A nanobody against a Cerasicoccus transcriptional repressor

One residue stands out on this target: a helical histidine, whose ring can both pack against hydrocarbon and form hydrogen bonds. It belongs to a transcriptional repressor from Cerasicoccus, of which we may be seeing just one domain. Our binder was a nanobody, numbered here sequentially along its chain. Every structure and effect on binding was predicted by computer rather than measured in a laboratory.

The target: MGKIFRETKQRAAILATLRIAEHPLTPKEIREQAADHAPGLGIATVYRNIRLLLDSQEIEALEVPGHRTCYLLPRSNQRAVVICRKTNRVRLAEGMDIKIDHDSLPEGFQPEEIEIYIYGQFVDED

The starting nanobody: EVQLVESGGGLVQAGGSLRLSCVASGITISNRLMAWYRQPPGNERDWVATIYKDRTRYADSVKGRFTVSRDNAKNTLYLQMNSLEPEDTATYYCWDLRTDIWGQGTLVTVSS

In silico complex, binder last:
């Protein structure tokens, strides 16, 4: 009973941290940003709660080749992932409407989802 | 020891406005992550808005209509609700993450 209550609080802290975040977060960043709200939150606890939140579909994993997995709140529409080549910062772009030409797909292929990755750099980073 | 007390709920016509207050005692609310939730009749408690330091976030259903803010001198969290719709009818709760304490709630009824 007390253990279930404590785990619920730790999960709430992680979820609230992701809600207020300005970008997708790694597990290390989640722990760092949640520390003010949940002192003593360990990295193993963060990973455990991430798995629980993924299983309940309250968060999503964002996997970018060559980058640590980040986590964010679920999005209802497709998204573009913006990656800075200089700093490896990962951000999301909203409001993009990208369509594919179905005639360009292999014959008999039925697309299920589209993921968009945009590589570049931020102009104010020197 | 720690208490959150919501007030400001009531009956309002669609298109109207209300400001909810959450007065805290036993804690100082500055720089804390706090949130507003609501529970529509017969439904689960839904997230409405979060404030942490100078950042705010809103559920899509209320974005642009609701504003969360706080007054550190009065130790009070606010929810300004504009352009109210009947779907906003719910009991509204204030929540402090660190203590995991909820207020008793204040009922908002939006009539068409």
């Amino acid at each position: 009973m007390g253990k279930i209550f404590r785990e619920t609080k730790q999960r709430a802290a992680i979820l609230a941290t992701l809600r207020i975040a300005e970008h997708p977060l790694t597990p290390k960043e989640i722990r760092e940003q949640a520390a003010d709200h949940a002192p003593g939150l360990g990295i193993a606890t963060v990973y455990r709660n991430i798995r629980l939140l993924l299983d309940s579909q309250e968060i999503e994993a964002l996997e970018v080749p060559g980058h640590r997995t980040c986590y964010l709140l679920p999005r209802s529409n497709q998204r573009a992932v913006v990656i800075c080549r200089k700093t490896n910062r990962v951000r999301l772009a909203e409001g993009m409407d990208i369509k594919i030409d179905h005639d360009s797909l292999p014959e008999g292929f039925q697309p299920e989802e589209i993921e968009i990755y945009i590589y570049g750099q931020f102009v104010d980073e020197d | 020891e720690v208490q959150l007390v919501e007030s400001g709920g009531g009956l309002v016509q669609a298109g109207g406005s209300l400001r909810l207050s959450c007065v805290a005692s036993g804690i100082t609310i500055s720089n804390r992550l706090m949130a507003w939730y609501r529970q529509p009749p017969g439904n689960e408690r839904d997230w409405v808005a979060t404030i942490y330091k100078d950042r705010t976030r809103y559920a899509d259903s209320v974005k642009g209509r609701f504003t969360v803010s706080r007054d550190n001198a009065k130790n009070t969290l606010y929810l300004q609700m504009n352009s109210l719709e009947p779907e906003d009818t719910a009991t509204y709760y204030c929540w402090d993450l660190r203590t995991d304490i909820w207020g008793q709630g204040t009922l908002v009824t939006v009539s068409s």

That histidine, His37, met the binder's Leu33 from CDR1, Tyr52 from CDR2 and Leu97 from CDR3. The binder's Thr50, Tyr52, Arg55 and Arg57 gathered around target Ile20, while Arg98 and Asp100 met target Lys9. Each mutant was compared with the reference, the best design so far.

We began with isoleucine in place of Lys53 and tyrosine in place of Arg98. Predicted binding was much weaker, with no reliable pose. In the reference, Lys53 only grazed target Asp36 and Arg98 bonded to Lys9 through its backbone, so those contacts hardly explained the loss.

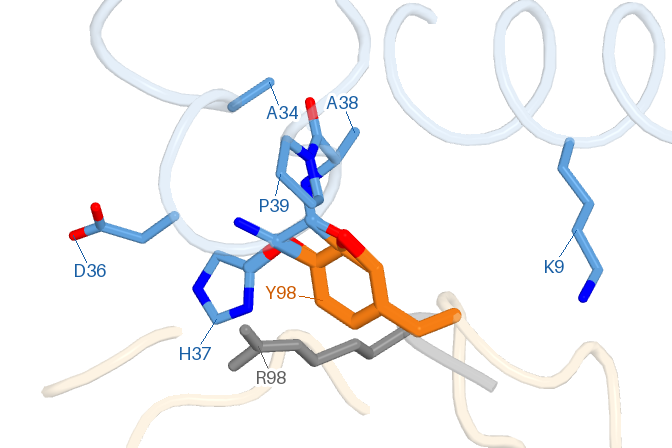
Tyrosine (orange) in place of Arg98 (gray), with target residues including Lys9 and His37 in blue. The close-ups each come from a single predicted structure, whose polar contacts are dashed; only those that persist from model to model count as bonds in the text.

Glutamate in place of Leu33, with phenylalanine in place of Tyr52, made a far poorer predicted binder that could not be placed confidently. Leu33 had rested on target Ala16 and His37, probably a poor home for a charge. Phenylalanine also lacked the hydroxyl for Tyr52's hydrogen bond to target Asp36.

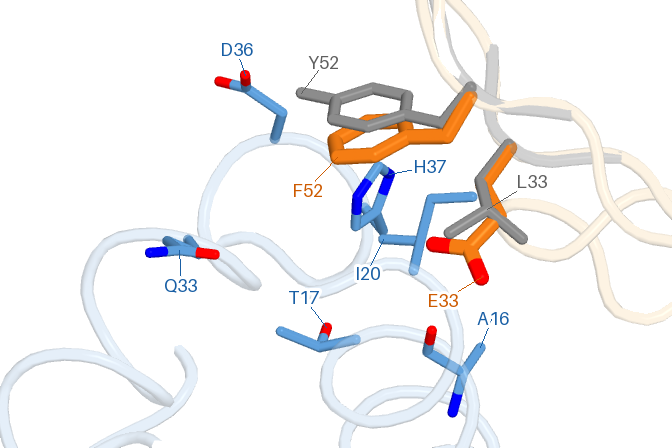
Glutamate in place of Leu33 and phenylalanine in place of Tyr52, laid onto the reference pose near target Ala16, Asp36 and His37.

With glutamate in place of both Arg57 and Arg98, the modelled interaction got much weaker and the pose became uncertain. Arg57 had hydrogen-bonded to the backbone of target Ile20 and Ala21. Glutamate cannot donate such bonds, and nearby target Glu22 may have repelled it.

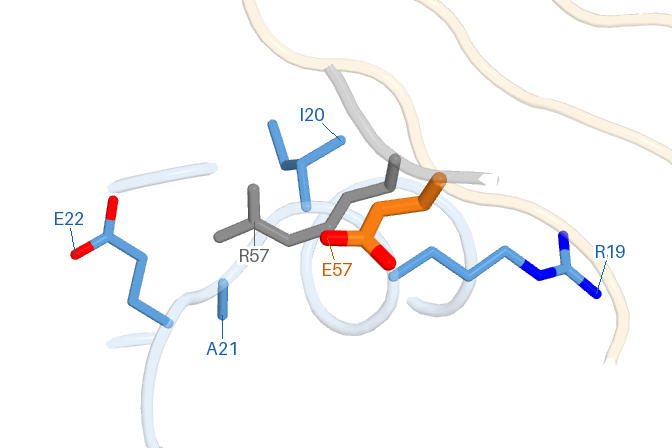
Glutamate in place of Arg57, beside target Ile20, Ala21 and Glu22.

Phenylalanine in place of Leu33 and tryptophan in place of Asp100 were together predicted to be neutral. Phenylalanine kept leucine's partners, Ala16 and His37. Aspartate had touched only Lys9, whereas tryptophan also covered target Phe5, Thr8 and Ala12. That broader contact brought no net gain, so we kept the reference.

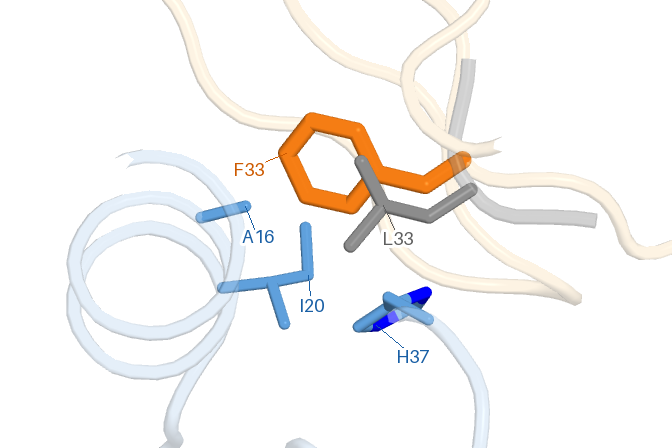
Phenylalanine in place of Leu33, beside target Ala16, Ile20 and His37.

Phenylalanine in place of Leu33 returned, now with lysine in place of Arg98. This mutant was predicted to bind far more weakly, and had no dependable pose. Either lysine was costly despite keeping the charge, or the tryptophan had previously offset a cost of phenylalanine.

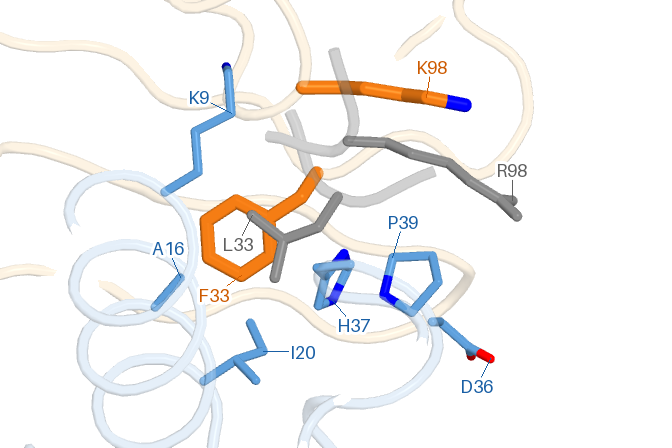
Phenylalanine in place of Leu33 and lysine in place of Arg98, with target Lys9, Ala16 and His37.

Valine in place of both Leu33 and Arg55 left predicted binding about the same. Val33 retained His37 but lost Ala16. Val55 still touched Ile20, but gave up arginine's hydrogen bond to that backbone and its salt bridge with Glu22. Those polar links seemed dispensable here, though the reference stayed unchanged.

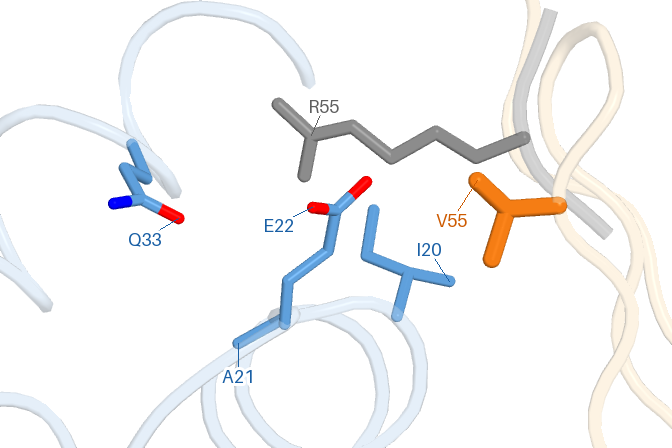
Valine in place of Arg55, near target Ile20 and Glu22.

Next came threonine in place of Leu33 and histidine in place of Asp100, a pair predicted to be strongly deleterious. No trustworthy pose emerged. Threonine is about valine's size, so its polar hydroxyl may have suited the Ala16 and His37 surface poorly, but the new histidine could equally have been responsible.

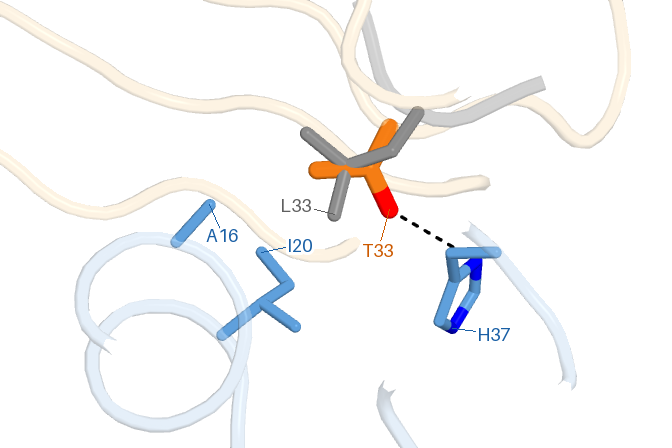
Threonine in place of Leu33, near target Ala16 and His37.

With tyrosine in place of Arg55 and isoleucine in place of Thr99, predicted binding was weaker. Tyr55 kept only the Ile20 contact, and Arg57 took over the salt bridge to Glu22. Ile99 lost threonine's faint touch on Lys9. Valine at 55 had shed the same polar links without a net cost, so their loss was not a sufficient explanation.

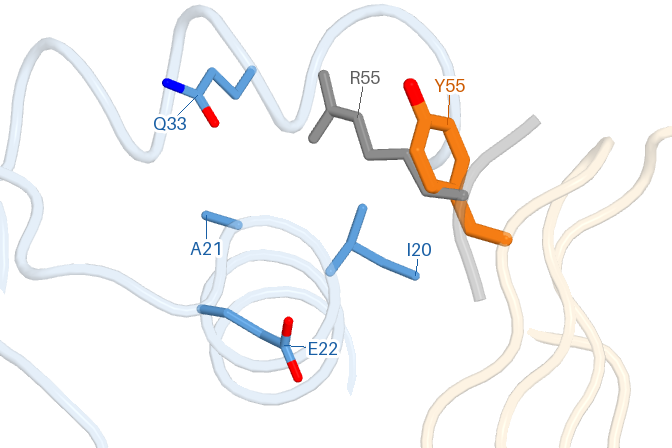
Tyrosine in place of Arg55, beside target Ile20 and Glu22.

Aspartate in place of Leu97, together with asparagine in place of Asp100, gave a much poorer predicted binder with no settled pose. Leu97 had lain against target Ala13 and His37. A short, charged side chain would plausibly lose that packing and be costly to bury.

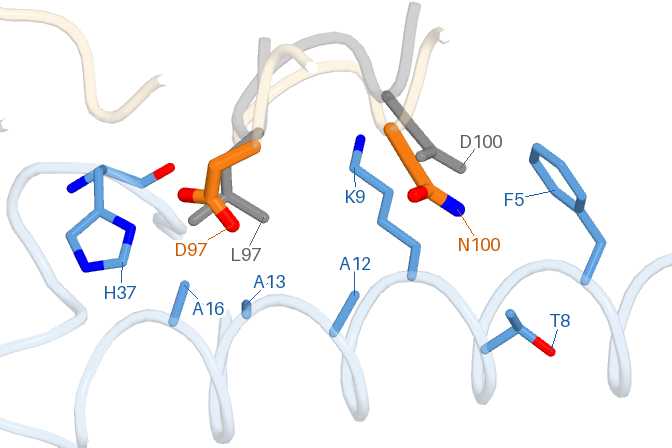
Aspartate in place of Leu97 and asparagine in place of Asp100, with target Lys9, Ala13 and His37.

When we had isoleucine in place of Leu33 and threonine in place of Lys53, the modelled interaction got far weaker, leaving no credible pose. Isoleucine preserved the nonpolar character facing Ala16 and His37, and Lys53 had scarcely reached Asp36. Both mutants lacking Lys53 had now fared badly, hinting at a role beyond its visible contacts.

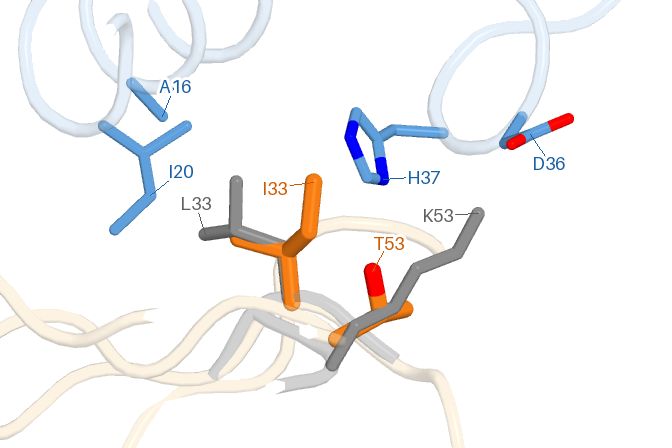
Isoleucine in place of Leu33 and threonine in place of Lys53, laid onto the reference pose near target Ala16, Asp36 and His37.

Lysine in place of Arg57 and tyrosine in place of Asp100 produced a better predicted binder. Lys57 kept the packing on Ile20 and the bond to Ala21's backbone, losing the bond to Ile20's. Tyr100 extended beyond Lys9 to Phe5, Thr8 and Ala12. Covering that helical surface may have helped, but tryptophan had done so too, and neither mutation can claim the gain alone. Both entered the reference.

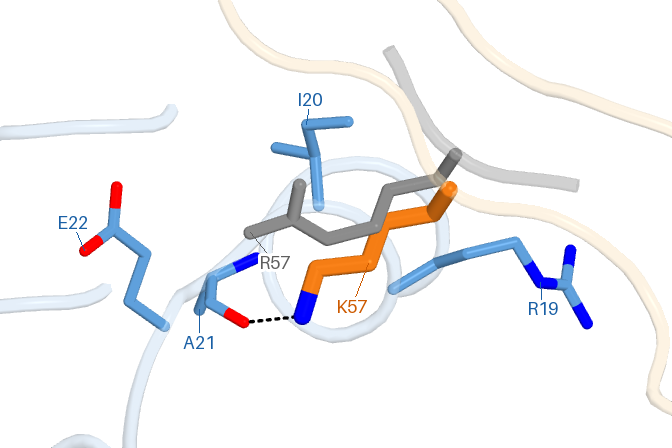
Lysine in place of Arg57, beside target Ile20, Ala21 and Glu22.

With glycine in place of Arg98 and leucine in place of Tyr100, the nanobody was predicted to bind more tightly. Glycine preserved the backbone hydrogen bond to Lys9, which needed no side chain. Leucine held Phe5, Thr8 and Lys9 while releasing Ala12. Perhaps the slimmer loop settled more easily against the helix. This became the reference, in which Lys57 formed the salt bridge with Glu22.

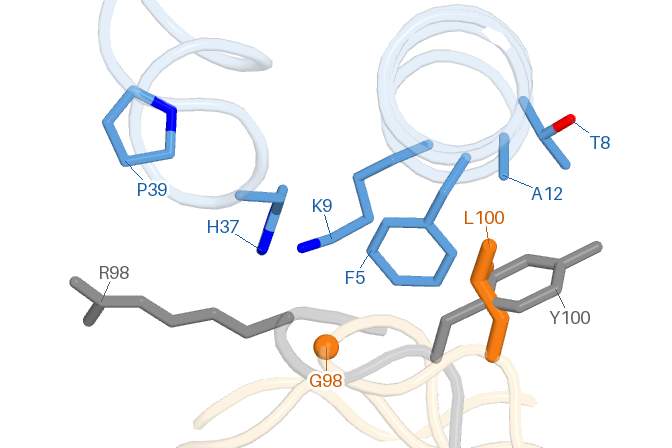
Leucine in place of Tyr100 and glycine in place of Arg98, with target Phe5, Thr8, Lys9 and Ala12.

Tyrosine in place of Arg55 and phenylalanine in place of Lys57 were predicted to be highly deleterious, and the pose was left in doubt. Arg55 by then only packed on Ile20, but Lys57 also bonded to Ala21 and paired with Glu22. A phenyl ring could supply neither polar link.

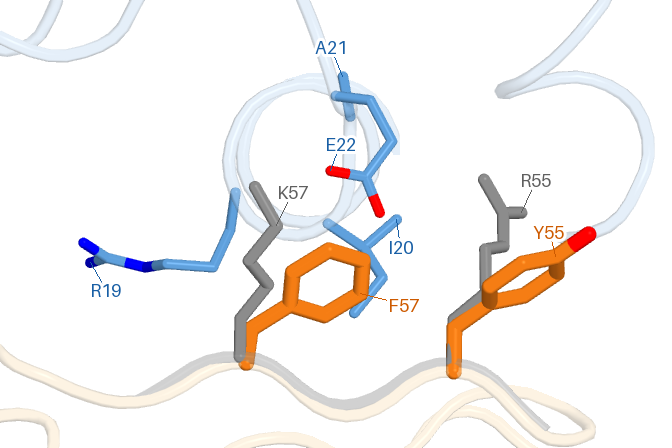
Phenylalanine in place of Lys57 and tyrosine in place of Arg55, laid onto the reference pose near target Ile20, Ala21 and Glu22.

Predicted binding was much weaker with tryptophan in place of Leu33 and isoleucine in place of Lys57. There was no convincing pose to inspect. Tryptophan may have crowded Ala16 and His37, while isoleucine removed the charged group that had served Ala21 and Glu22.

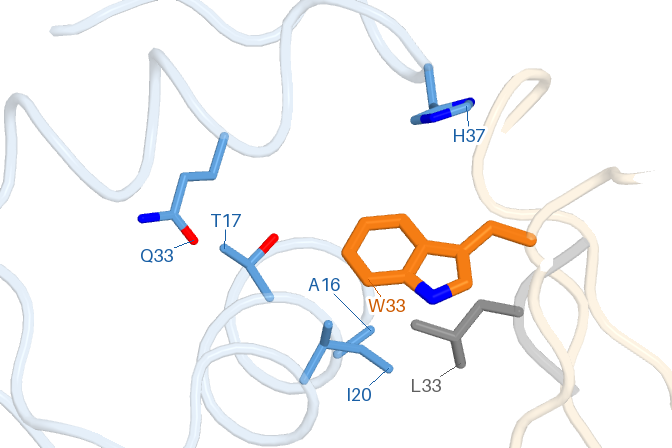
Tryptophan in place of Leu33, near target Ala16, Ile20 and His37.

Phenylalanine in place of Thr56, with serine in place of Leu97, made a far poorer predicted binder. The pose shifted, and Phe56 lost threonine's slight contact with Ile20. Ser97 hydrogen-bonded to His37 but abandoned Ala12 and Ala13. The binder's Lys53 gained a salt bridge to Asp36, while Lys57 lost Glu22 and Leu100 left Phe5 and Thr8. The new polar bonds apparently could not repay those losses.

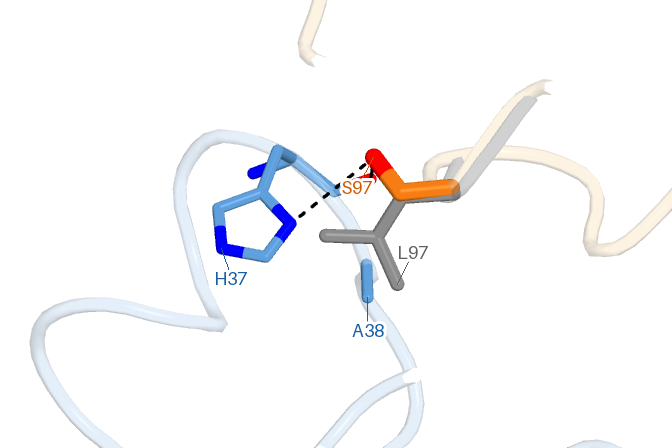
Serine in place of Leu97, with the old binder laid onto the new pose beside target His37 and Ala38.

With asparagine in place of Tyr52 and glutamate in place of Leu97, the modelled interaction got much weaker and lacked a reliable pose. Asparagine was probably too short to span Ile20, Asp36 and His37 as tyrosine had. Glutamate brought a charge to where leucine had met Ala12, Ala13 and His37.

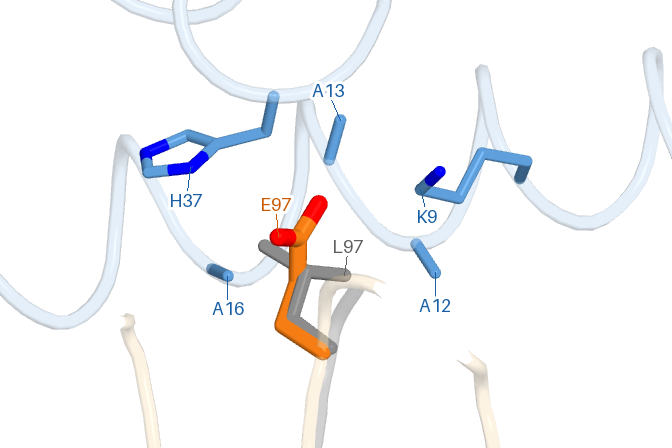
Glutamate in place of Leu97, laid onto the reference pose near target Ala12, Ala13 and His37.

The mutant with isoleucine in place of Thr56 and leucine in place of Gly98 was predicted to bind more weakly. Ile56 merely brushed Ile20, as threonine had. Leu98 kept the backbone bond to Lys9 and added contact with His37, and Leu97 reached Ala16. The contacts did not explain the decline, although losing glycine's flexibility might.

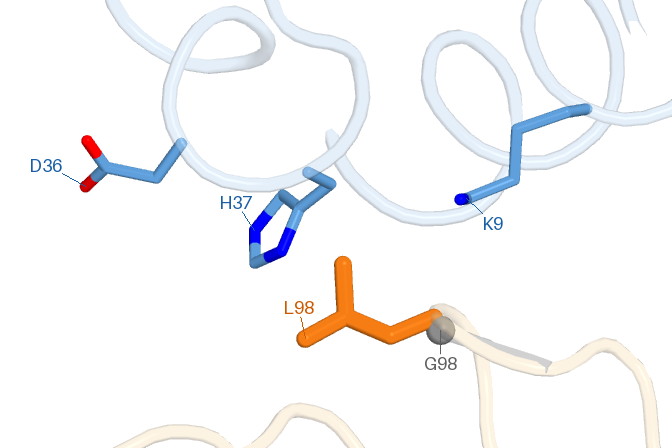
Leucine in place of Gly98, near target Lys9, Asp36 and His37.

The best design therefore carried lysine in place of Arg57, glycine in place of Arg98 and leucine in place of Asp100. It was a far better predicted binder than the start, with a confidently modelled interface.

Its sequence: EVQLVESGGGLVQAGGSLRLSCVASGITISNRLMAWYRQPPGNERDWVATIYKDRTKYADSVKGRFTVSRDNAKNTLYLQMNSLEPEDTATYYCWDLGTLIWGQGTLVTVSS

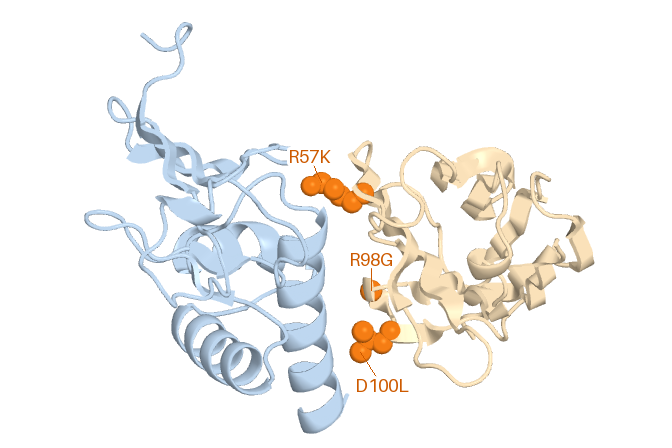
The final complex, with the target pale blue, the binder pale orange and side chains that differ from the start as orange spheres.

So what does this target want? The predictions favor nonpolar cover for His37 and the helical alanines, supplied by the binder's Leu33 and Leu97. They favor Tyr52 spanning Ile20 and His37 while bonding to Asp36, with Thr50 and Arg55 also on Ile20 and framework Trp47 on Arg19. Position 57 appears to need a long, positive side chain for the Ala21 backbone and Glu22. At the other end, they favor glycine at 98, bonding to Lys9 through its backbone, and leucine at 100 against Phe5, Thr8 and Lys9.

The predictions argue against polar or charged residues at 33 and 97, removing the positive charge at 57, and replacing Tyr52 or Lys53. Position 33 also seemed particular about shape, since nonpolar replacements were at best part of a neutral pair. All the mutations came in pairs, so these preferences remain inferences, and added contacts alone did not guarantee stronger predicted binding.